# Shaping a minibinder against a bacterial thioesterase

The starting design is an 83-residue minibinder that lies along a β-strand of its target, the Tol-pal system-associated acyl-CoA thioesterase from Oceanospirillaceae. All structures and binding effects here are computed rather than measured, and may be mistaken.

Target: MRNNMAFTWPLRVYIEDTDAGGIVYYANYFRFLERARSEWLRALGYGQEQLRHQNVLFVVREVQAKYLSPARLDDELLVSVAVEHSRKASLVLSQKVWRKPAAESAEAVDPHEYLVEAQITIACISDTGRPQAVPADILKRMTAGAAYPSEHNDECQETL

Starting design: GRTFEVLAALPKADENDRDDAQPVAKIVTVPFDDATGRGHVDVLVPVEQPSGRTTYYRVEVDITRDPETGVVDVNMRIEKVPQ

Co-folded model of the target and the binder:
Amino acid sequence: MRNNMAFTWPLRVYIEDTDAGGIVYYANYFRFLERARSEWLRALGYGQEQLRHQNVLFVVREVQAKYLSPARLDDELLVSVAVEHSRKASLVLSQKVWRKPAAESAEAVDPHEYLVEAQITIACISDTGRPQAVPADILKRMTAGAAYPSEHNDECQETL
Amino acid sequence: GRTFEVLAALPKADENDRDDAQPVAKIVTVPFDDATGRGHVDVLVPVEQPSGRTTYYRVEVDITRDPETGVVDVNMRIEKVPQ
């Protein structure tokens, strides 16, 4: 079964992401996860500038990440975002990273193929850095099961 | 021993320039003992605000490696230190 309930964002590993041996630096997986979260919010209708104008900032409070195997230069990766739990001023997200399957193997991802599994707790803060509730309209879209457009034009594995 | 680098995305927010609040990336280096498969750090990370003030974030990182599978488990918690 494909992971069609979760938002997925494709990206490619570039030279700048890797060490001298062509392996992605551990710190850069956090950038990949953050990019996917940003694109997830954009797909829900919330670009970074729109969030700033609404005085909304999401910040990471906790990360649990398991690095299962390394990504390498030129890998095409998929990064998912799914809401596991929501609260008034925070959400717990599940994010996974895996290699984009070859065209003939566009199947549901076997958990043994994940490169990274992460659980991320994000908190909503105001423009002054103080905790605040997630605006209700944003939270509703974040927690809706089919909130992003079904015909997005990214290079996600489901349409290739 | 080796070290791990973990990226902490920390808030940079200033009451006088609130429309520009956004996270900044900081590298946190975690010493890792290959013999035990463990690493730990608990540090204060400064973020200079546009106002010139410094906000401190406590960043605690625990790293373990499973000796059988080689899987690395990273746990990070971030908390703003009250001013």
């Amino acid at each position: 079964m494909r992971n069609n309930m979760a938002f997925t964002w494709p990206l490619r590993v570039y030279i700048e992401d890797t060490d001298a041996g062509g392996i992605v630096y551990y710190a850069n997986y956090f950038r990949f996860l953050e990019r996917a979260r940003s694109e997830w919010l954009r797909a829900l209708g919330y670009g970074q500038e729109q969030l700033r104008h609404q005085n909304v900032l999401f910040v990471v409070r906790e990360v649990q990440a398991k690095y299962l195997s390394p990504a390498r230069l030129d890998d095409e990766l998929l990064v998912s975002v799914a809401v596991e739990h929501s609260r008034k001023a925070s959400l717990v997200l599940s994010q996974k990273v895996w290699r984009k399957p070859a065209a003939e193997s566009a199947e549901a991802v076997d958990p043994h193929e994940y490169l990274v599994e992460a659980q991320i707790t994000i908190a909503c803060i105001s423009d002054t850095g103080r905790p605040q509730a997630v605006p209700a309209d944003i939270l509703k879209r974040m927690t809706a099961g089919a909130a992003y457009p079904s015909e997005h034009n990214d290079e996600c594995q489901e349409t290739l | 021993g080796r070290t791990f680098e973990v990226l902490a995305a920390l808030p940079k927010a200033d009451e006088n320039d609130r429309d520009d609040a956004q996270p900044v990336a900081k590298i946190v280096t975690v010493p890792f003992d290959d013999a035990t498969g463990r690493g730990h750090v608990d540090v204060l990370v400064p973020v200079e605000q546009p106002s010139g003030r410094t906000t401190y974030y406590r960043v605690e990182v625990d790293i373990t490696r499973d000796p059988e599978t080689g899987v690395v488990d990273v746990n990070m918690r971030i908390e703003k230190v009250p001013q």

The binder's fifth strand, V71 to I78, forms backbone hydrogen bonds with target R61, V63, A65 and Y67. Its first strand rests against the target helix carrying Y26 and F30, and a binder loop reaches toward target R52, L57 and D127. Each step makes a substitution in the working design, the best so far, which is initially the starting design.

## The paired strands and the helix

What does M76→L do where the binder's methionine touches target F30 and V63 and shares a backbone hydrogen bond with V63?

Prediction: The variant is expected to bind more weakly and is set aside. It has no reliable pose, but shorter, branched leucine may fit poorly between the target's helix and strand.

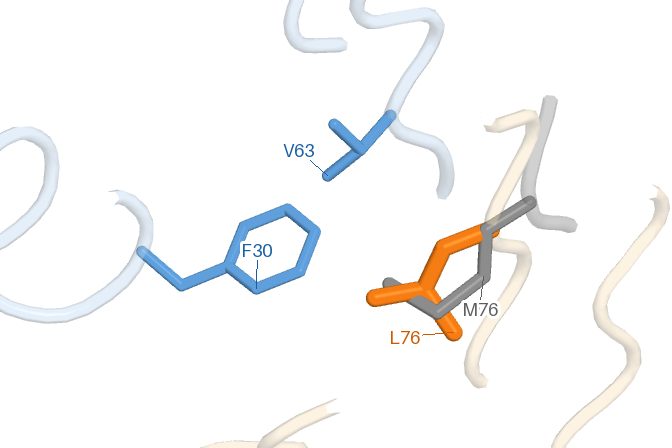
M76→L beside target F30 and V63, with the old side chain gray, the new one orange and target residues blue. Throughout, dashed lines are the polar contacts of just the one model drawn; the text follows the consensus of the predictions, so the two can differ.

How does F4→W fare on the binder's first strand, where phenylalanine leans against target Y26?

Prediction: Modelled affinity falls, so F4 stays. The binder's placement becomes uncertain, perhaps because tryptophan's double ring needs more room than this contact offers.

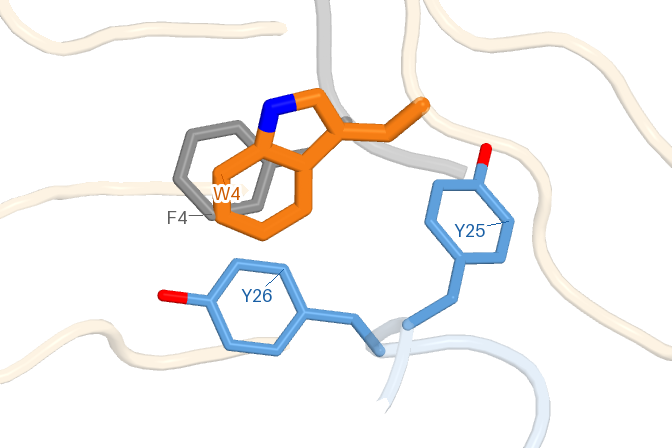
F4→W near target Y25 and Y26.

Binder V71 meets L68 in a target loop. What follows from V71→W?

Prediction: This substitution is expected to hurt and is dropped. No dependable pose emerges; a bulky ring may be hard to accommodate where the target strand turns into loop.

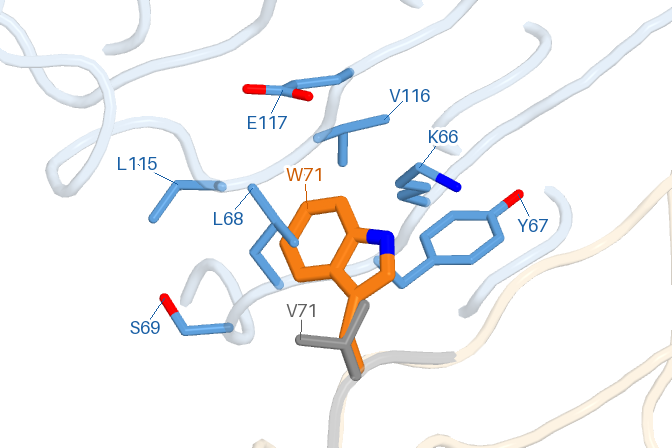
V71→W laid onto the earlier pose, with target residues including K66, Y67 and L68.

What about R77→E, which reverses the charge of a binder side chain resting on target E62?

Prediction: By the model, the variant is less likely to bind, and R77 remains. Its contacts are unresolved, though repulsion between the two glutamates is a plausible cause.

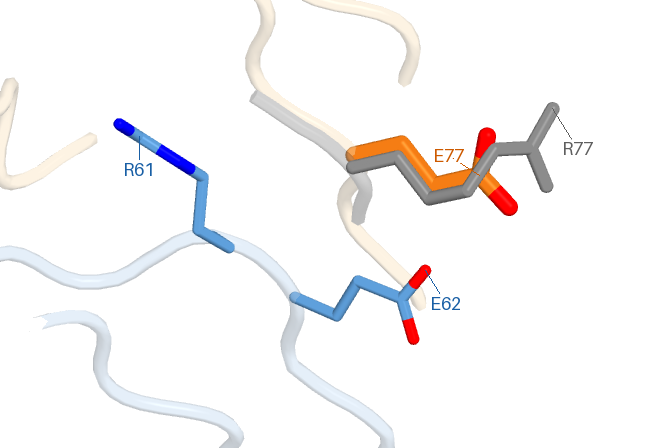
R77→E laid onto the earlier pose, beside target R61 and E62.

Binder E5 forms a backbone hydrogen bond with target A27. Does E5→I matter?

Prediction: The change is predicted to impair binding and is not kept. The model cannot place the binder with confidence, and since isoleucine has the same backbone groups, the original contact does not explain the loss.

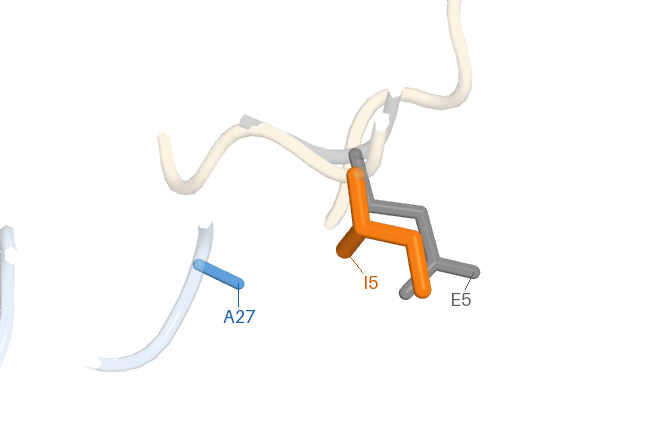
E5→I next to target A27.

What happens with V72→W, where the binder's valine both touches target Y67 and pairs with its backbone?

Prediction: Computed affinity falls, and valine stays. The complex is poorly defined. Valine favors strand geometry, and a much larger side chain may disturb the pairing.

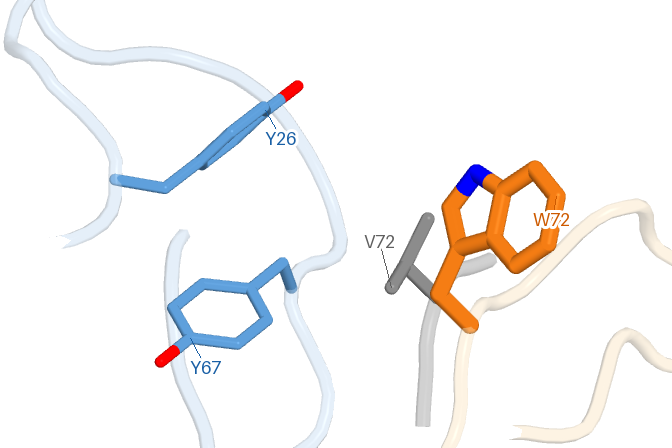
V72→W with target Y26 and Y67.

How does M76→N affect the binder's contact with target F30 and V63?

Prediction: Asparagine is expected to hurt, so methionine is retained. There is no trustworthy pose, but a short polar amide probably makes a poor partner for these nonpolar side chains.

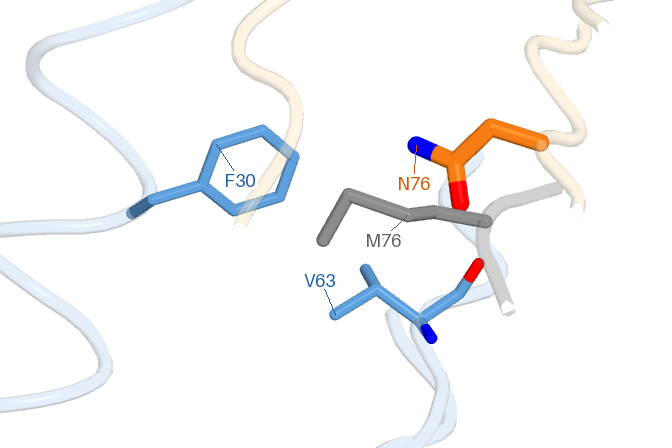
M76→N with target F30 and V63.

What comes of V71→E, replacing the binder valine that lies against target L68?

Prediction: This variant is modelled to bind more weakly and is discarded. Its position is unclear; the likely cost is putting a charge, which prefers water, against a hydrophobic leucine.

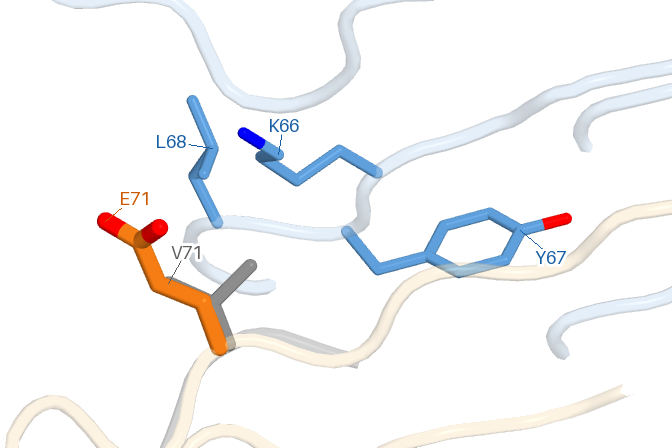
V71→E alongside target K66, Y67 and L68.

What if R77→N puts a neutral side chain where the binder's arginine touches target E62?

Prediction: Expected affinity falls, leaving R77 in place. Again no pose is convincing. Since neutral and acidic replacements both lose, arginine's positive charge or long reach probably contributes something of its own.

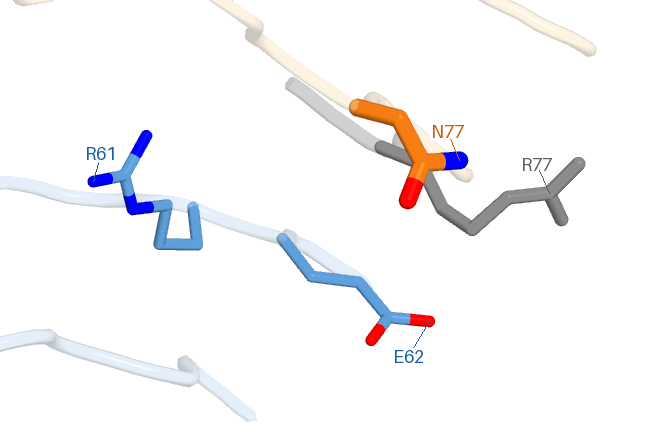
R77→N opposite target R61 and E62.

## The loop and the faces of the fifth strand

In the binder's loop, R18 rests on target D127. What does R18→K change?

Prediction: Modelled affinity is about the same, and the working design keeps R18. Lysine also touches D127, suggesting that either long, positive side chain suits this acidic neighbor.

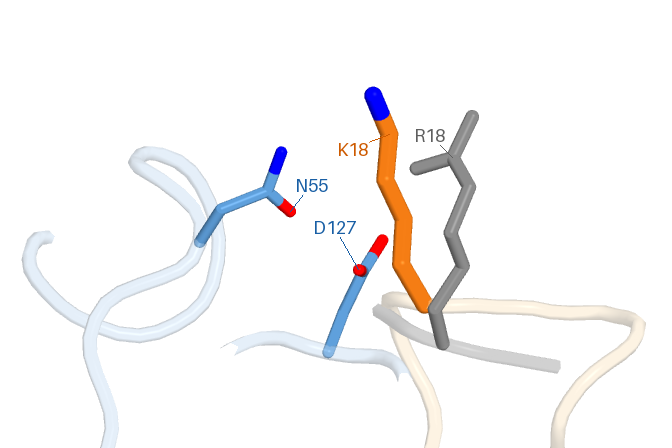
R18→K near target N55 and D127.

How does V72→Q play out where the binder's valine lies against target Y67 and bonds to its backbone?

Prediction: Glutamine makes binding less likely, by the model, and is left out. The pose is uncertain, but a flexible polar chain may lose the compact fit that valine provides.

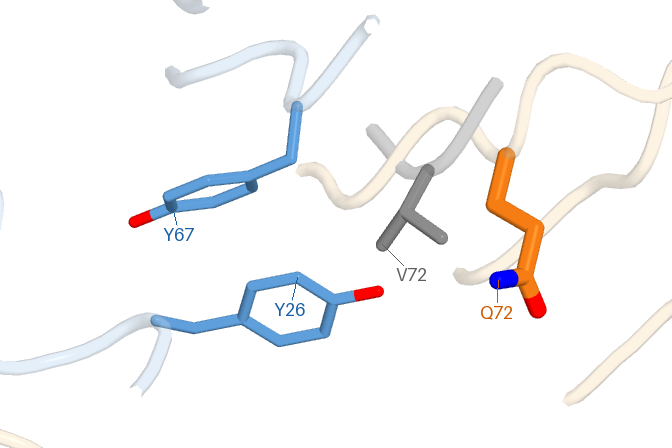
V72→Q beside target Y26 and Y67.

What is the effect of M76→H, placing a ring where the binder's methionine meets target F30 and V63?

Prediction: Histidine is predicted to impair binding, so M76 stays. No reliable arrangement appears. Together with leucine and asparagine, this suggests a site that prefers length, flexibility and nonpolar character in combination.

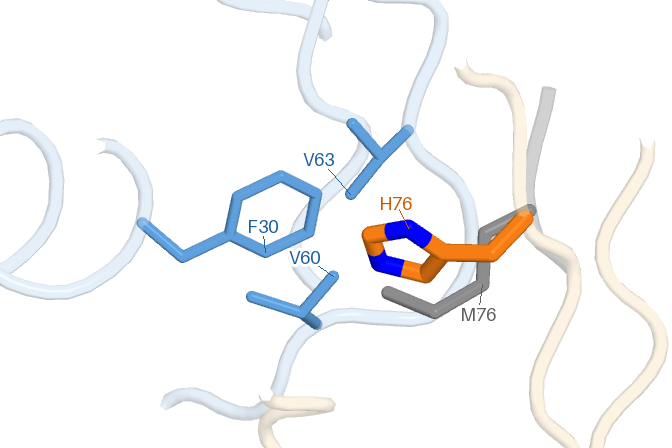
M76→H laid onto the earlier pose, among target F30, V60 and V63.

On the strand's other face, binder N75 touches target Q64. What does N75→M do?

Prediction: The variant is expected to bind far more tightly and becomes the working design. M75 touches both target E62 and Q64, and binder R77 gains a salt bridge with E62, while binder E15 loses contact with target T128. Methionine probably covers the nonpolar stems of the two polar side chains and may help position E62 for the salt bridge.

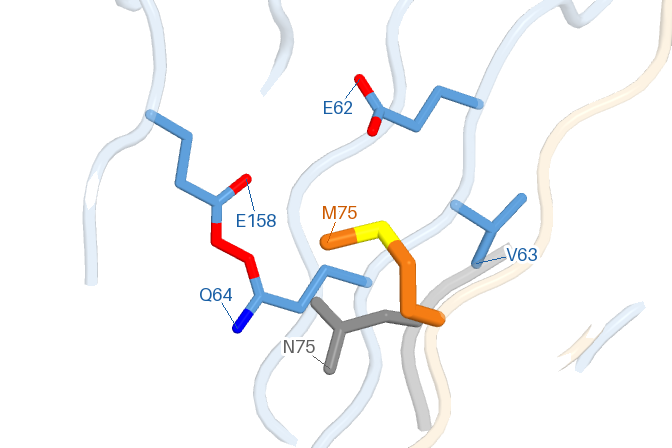
N75→M with target E62, V63, Q64 and E158.

## The target's tyrosines

With M75 in place, how does F4→L affect the binder's contact with target Y26?

Prediction: Computed affinity is essentially unchanged, and F4 is retained. Leucine still meets Y26, so a moderately sized hydrophobic group seems sufficient even without a ring.

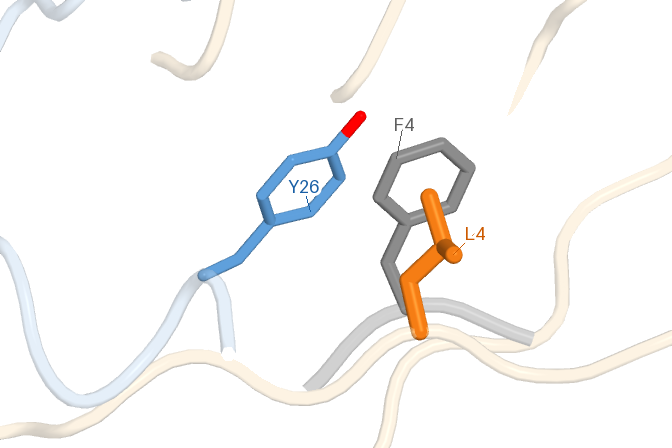
F4→L against target Y26.

What about V72→F, at the binder valine that contacts target Y67 and pairs with its backbone?

Prediction: Modelled affinity falls sharply, and the substitution is rejected. The binder has no well-defined placement. Phenylalanine, tryptophan and glutamine are all larger than valine and lack its branch near the backbone, so crowding or poorer strand geometry could explain all three.

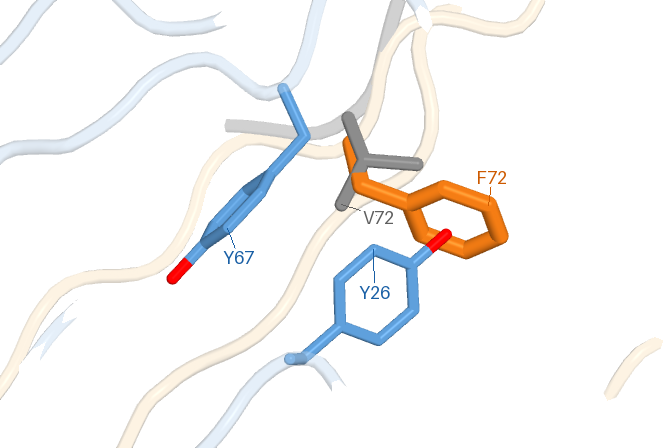
V72→F near target Y26 and Y67.

## The loop and the end of the fifth strand

Binder D19 has a backbone hydrogen bond to target R52 in the starting design, but no steady target contact in the working design. What follows from D19→I?

Prediction: Isoleucine is predicted to improve binding greatly and is carried forward. I19 touches target L57 and D127, and its backbone hydrogen-bonds to R52 and to the backbone of D127. Binder D14 gains a salt bridge with target R52 and binder A21 meets target Q48, although binder D20 comes close to the like charge of target E49. Covering L57 while removing a negative charge near D127 probably helps seat the loop.

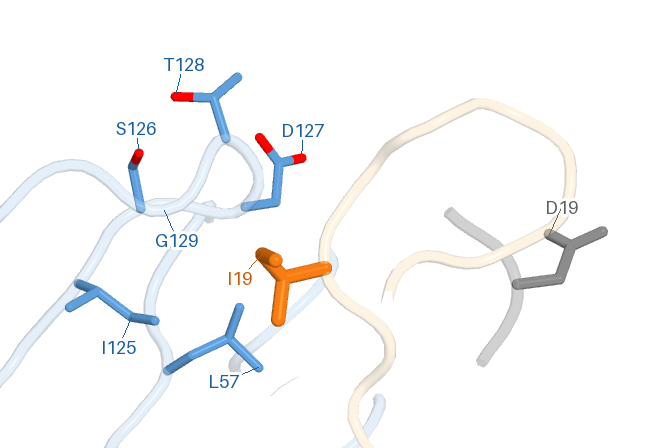
D19→I with the old binder laid onto the new pose, near target L57 and I125 through G129.

Binder I78 shares a backbone hydrogen bond with target R61. What does I78→M bring?

Prediction: Expected affinity holds about level, so I78 stays. Methionine keeps the bond and adds contacts with target V60 and R61, but these do not translate into a clear predicted gain.

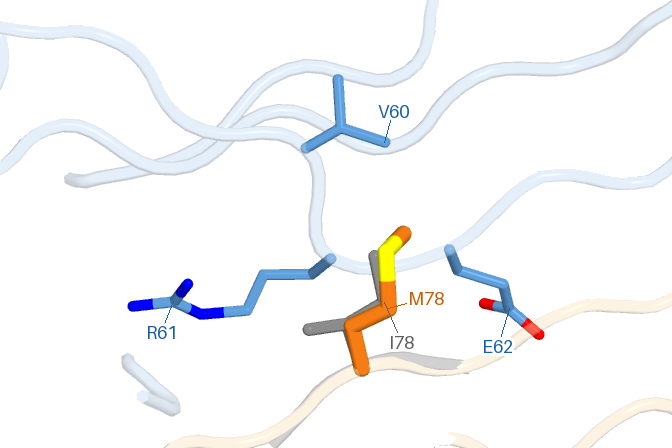
I78→M beside target V60, R61 and E62.

## The whole interface

The best design overall carries D19→I and N75→M. It has a confidently modelled interface and is predicted to bind far more tightly than the starting design.

Final design: GRTFEVLAALPKADENDRIDAQPVAKIVTVPFDDATGRGHVDVLVPVEQPSGRTTYYRVEVDITRDPETGVVDVMMRIEKVPQ

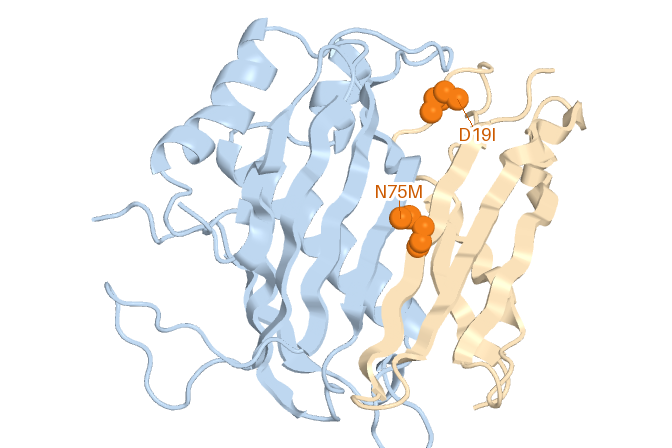
The final complex, with the target pale blue, the binder pale orange and the substituted side chains I19 and M75 as orange spheres.

The predictions favor a binder that pairs with the target's strand through the backbones of residues 72, 74, 76 and 78. Along that binder strand, they favor compact valines at 71 and 72, methionine at 76 against target F30 and V63, methionine at 75 across target E62 and Q64, and arginine at 77 beside E62. In the binder's loop, they favor hydrophobic isoleucine at 19 against target L57 and accept arginine or lysine at 18. On the first strand, phenylalanine or leucine serves at 4, and glutamate is preferred to isoleucine at 5 for reasons that remain unclear.

The same predictions argue against tryptophan at 4 or 71, larger side chains at 72, aspartate at 19, glutamate at 71 or 77, asparagine at 75 or 77, and leucine or polar replacements at 76.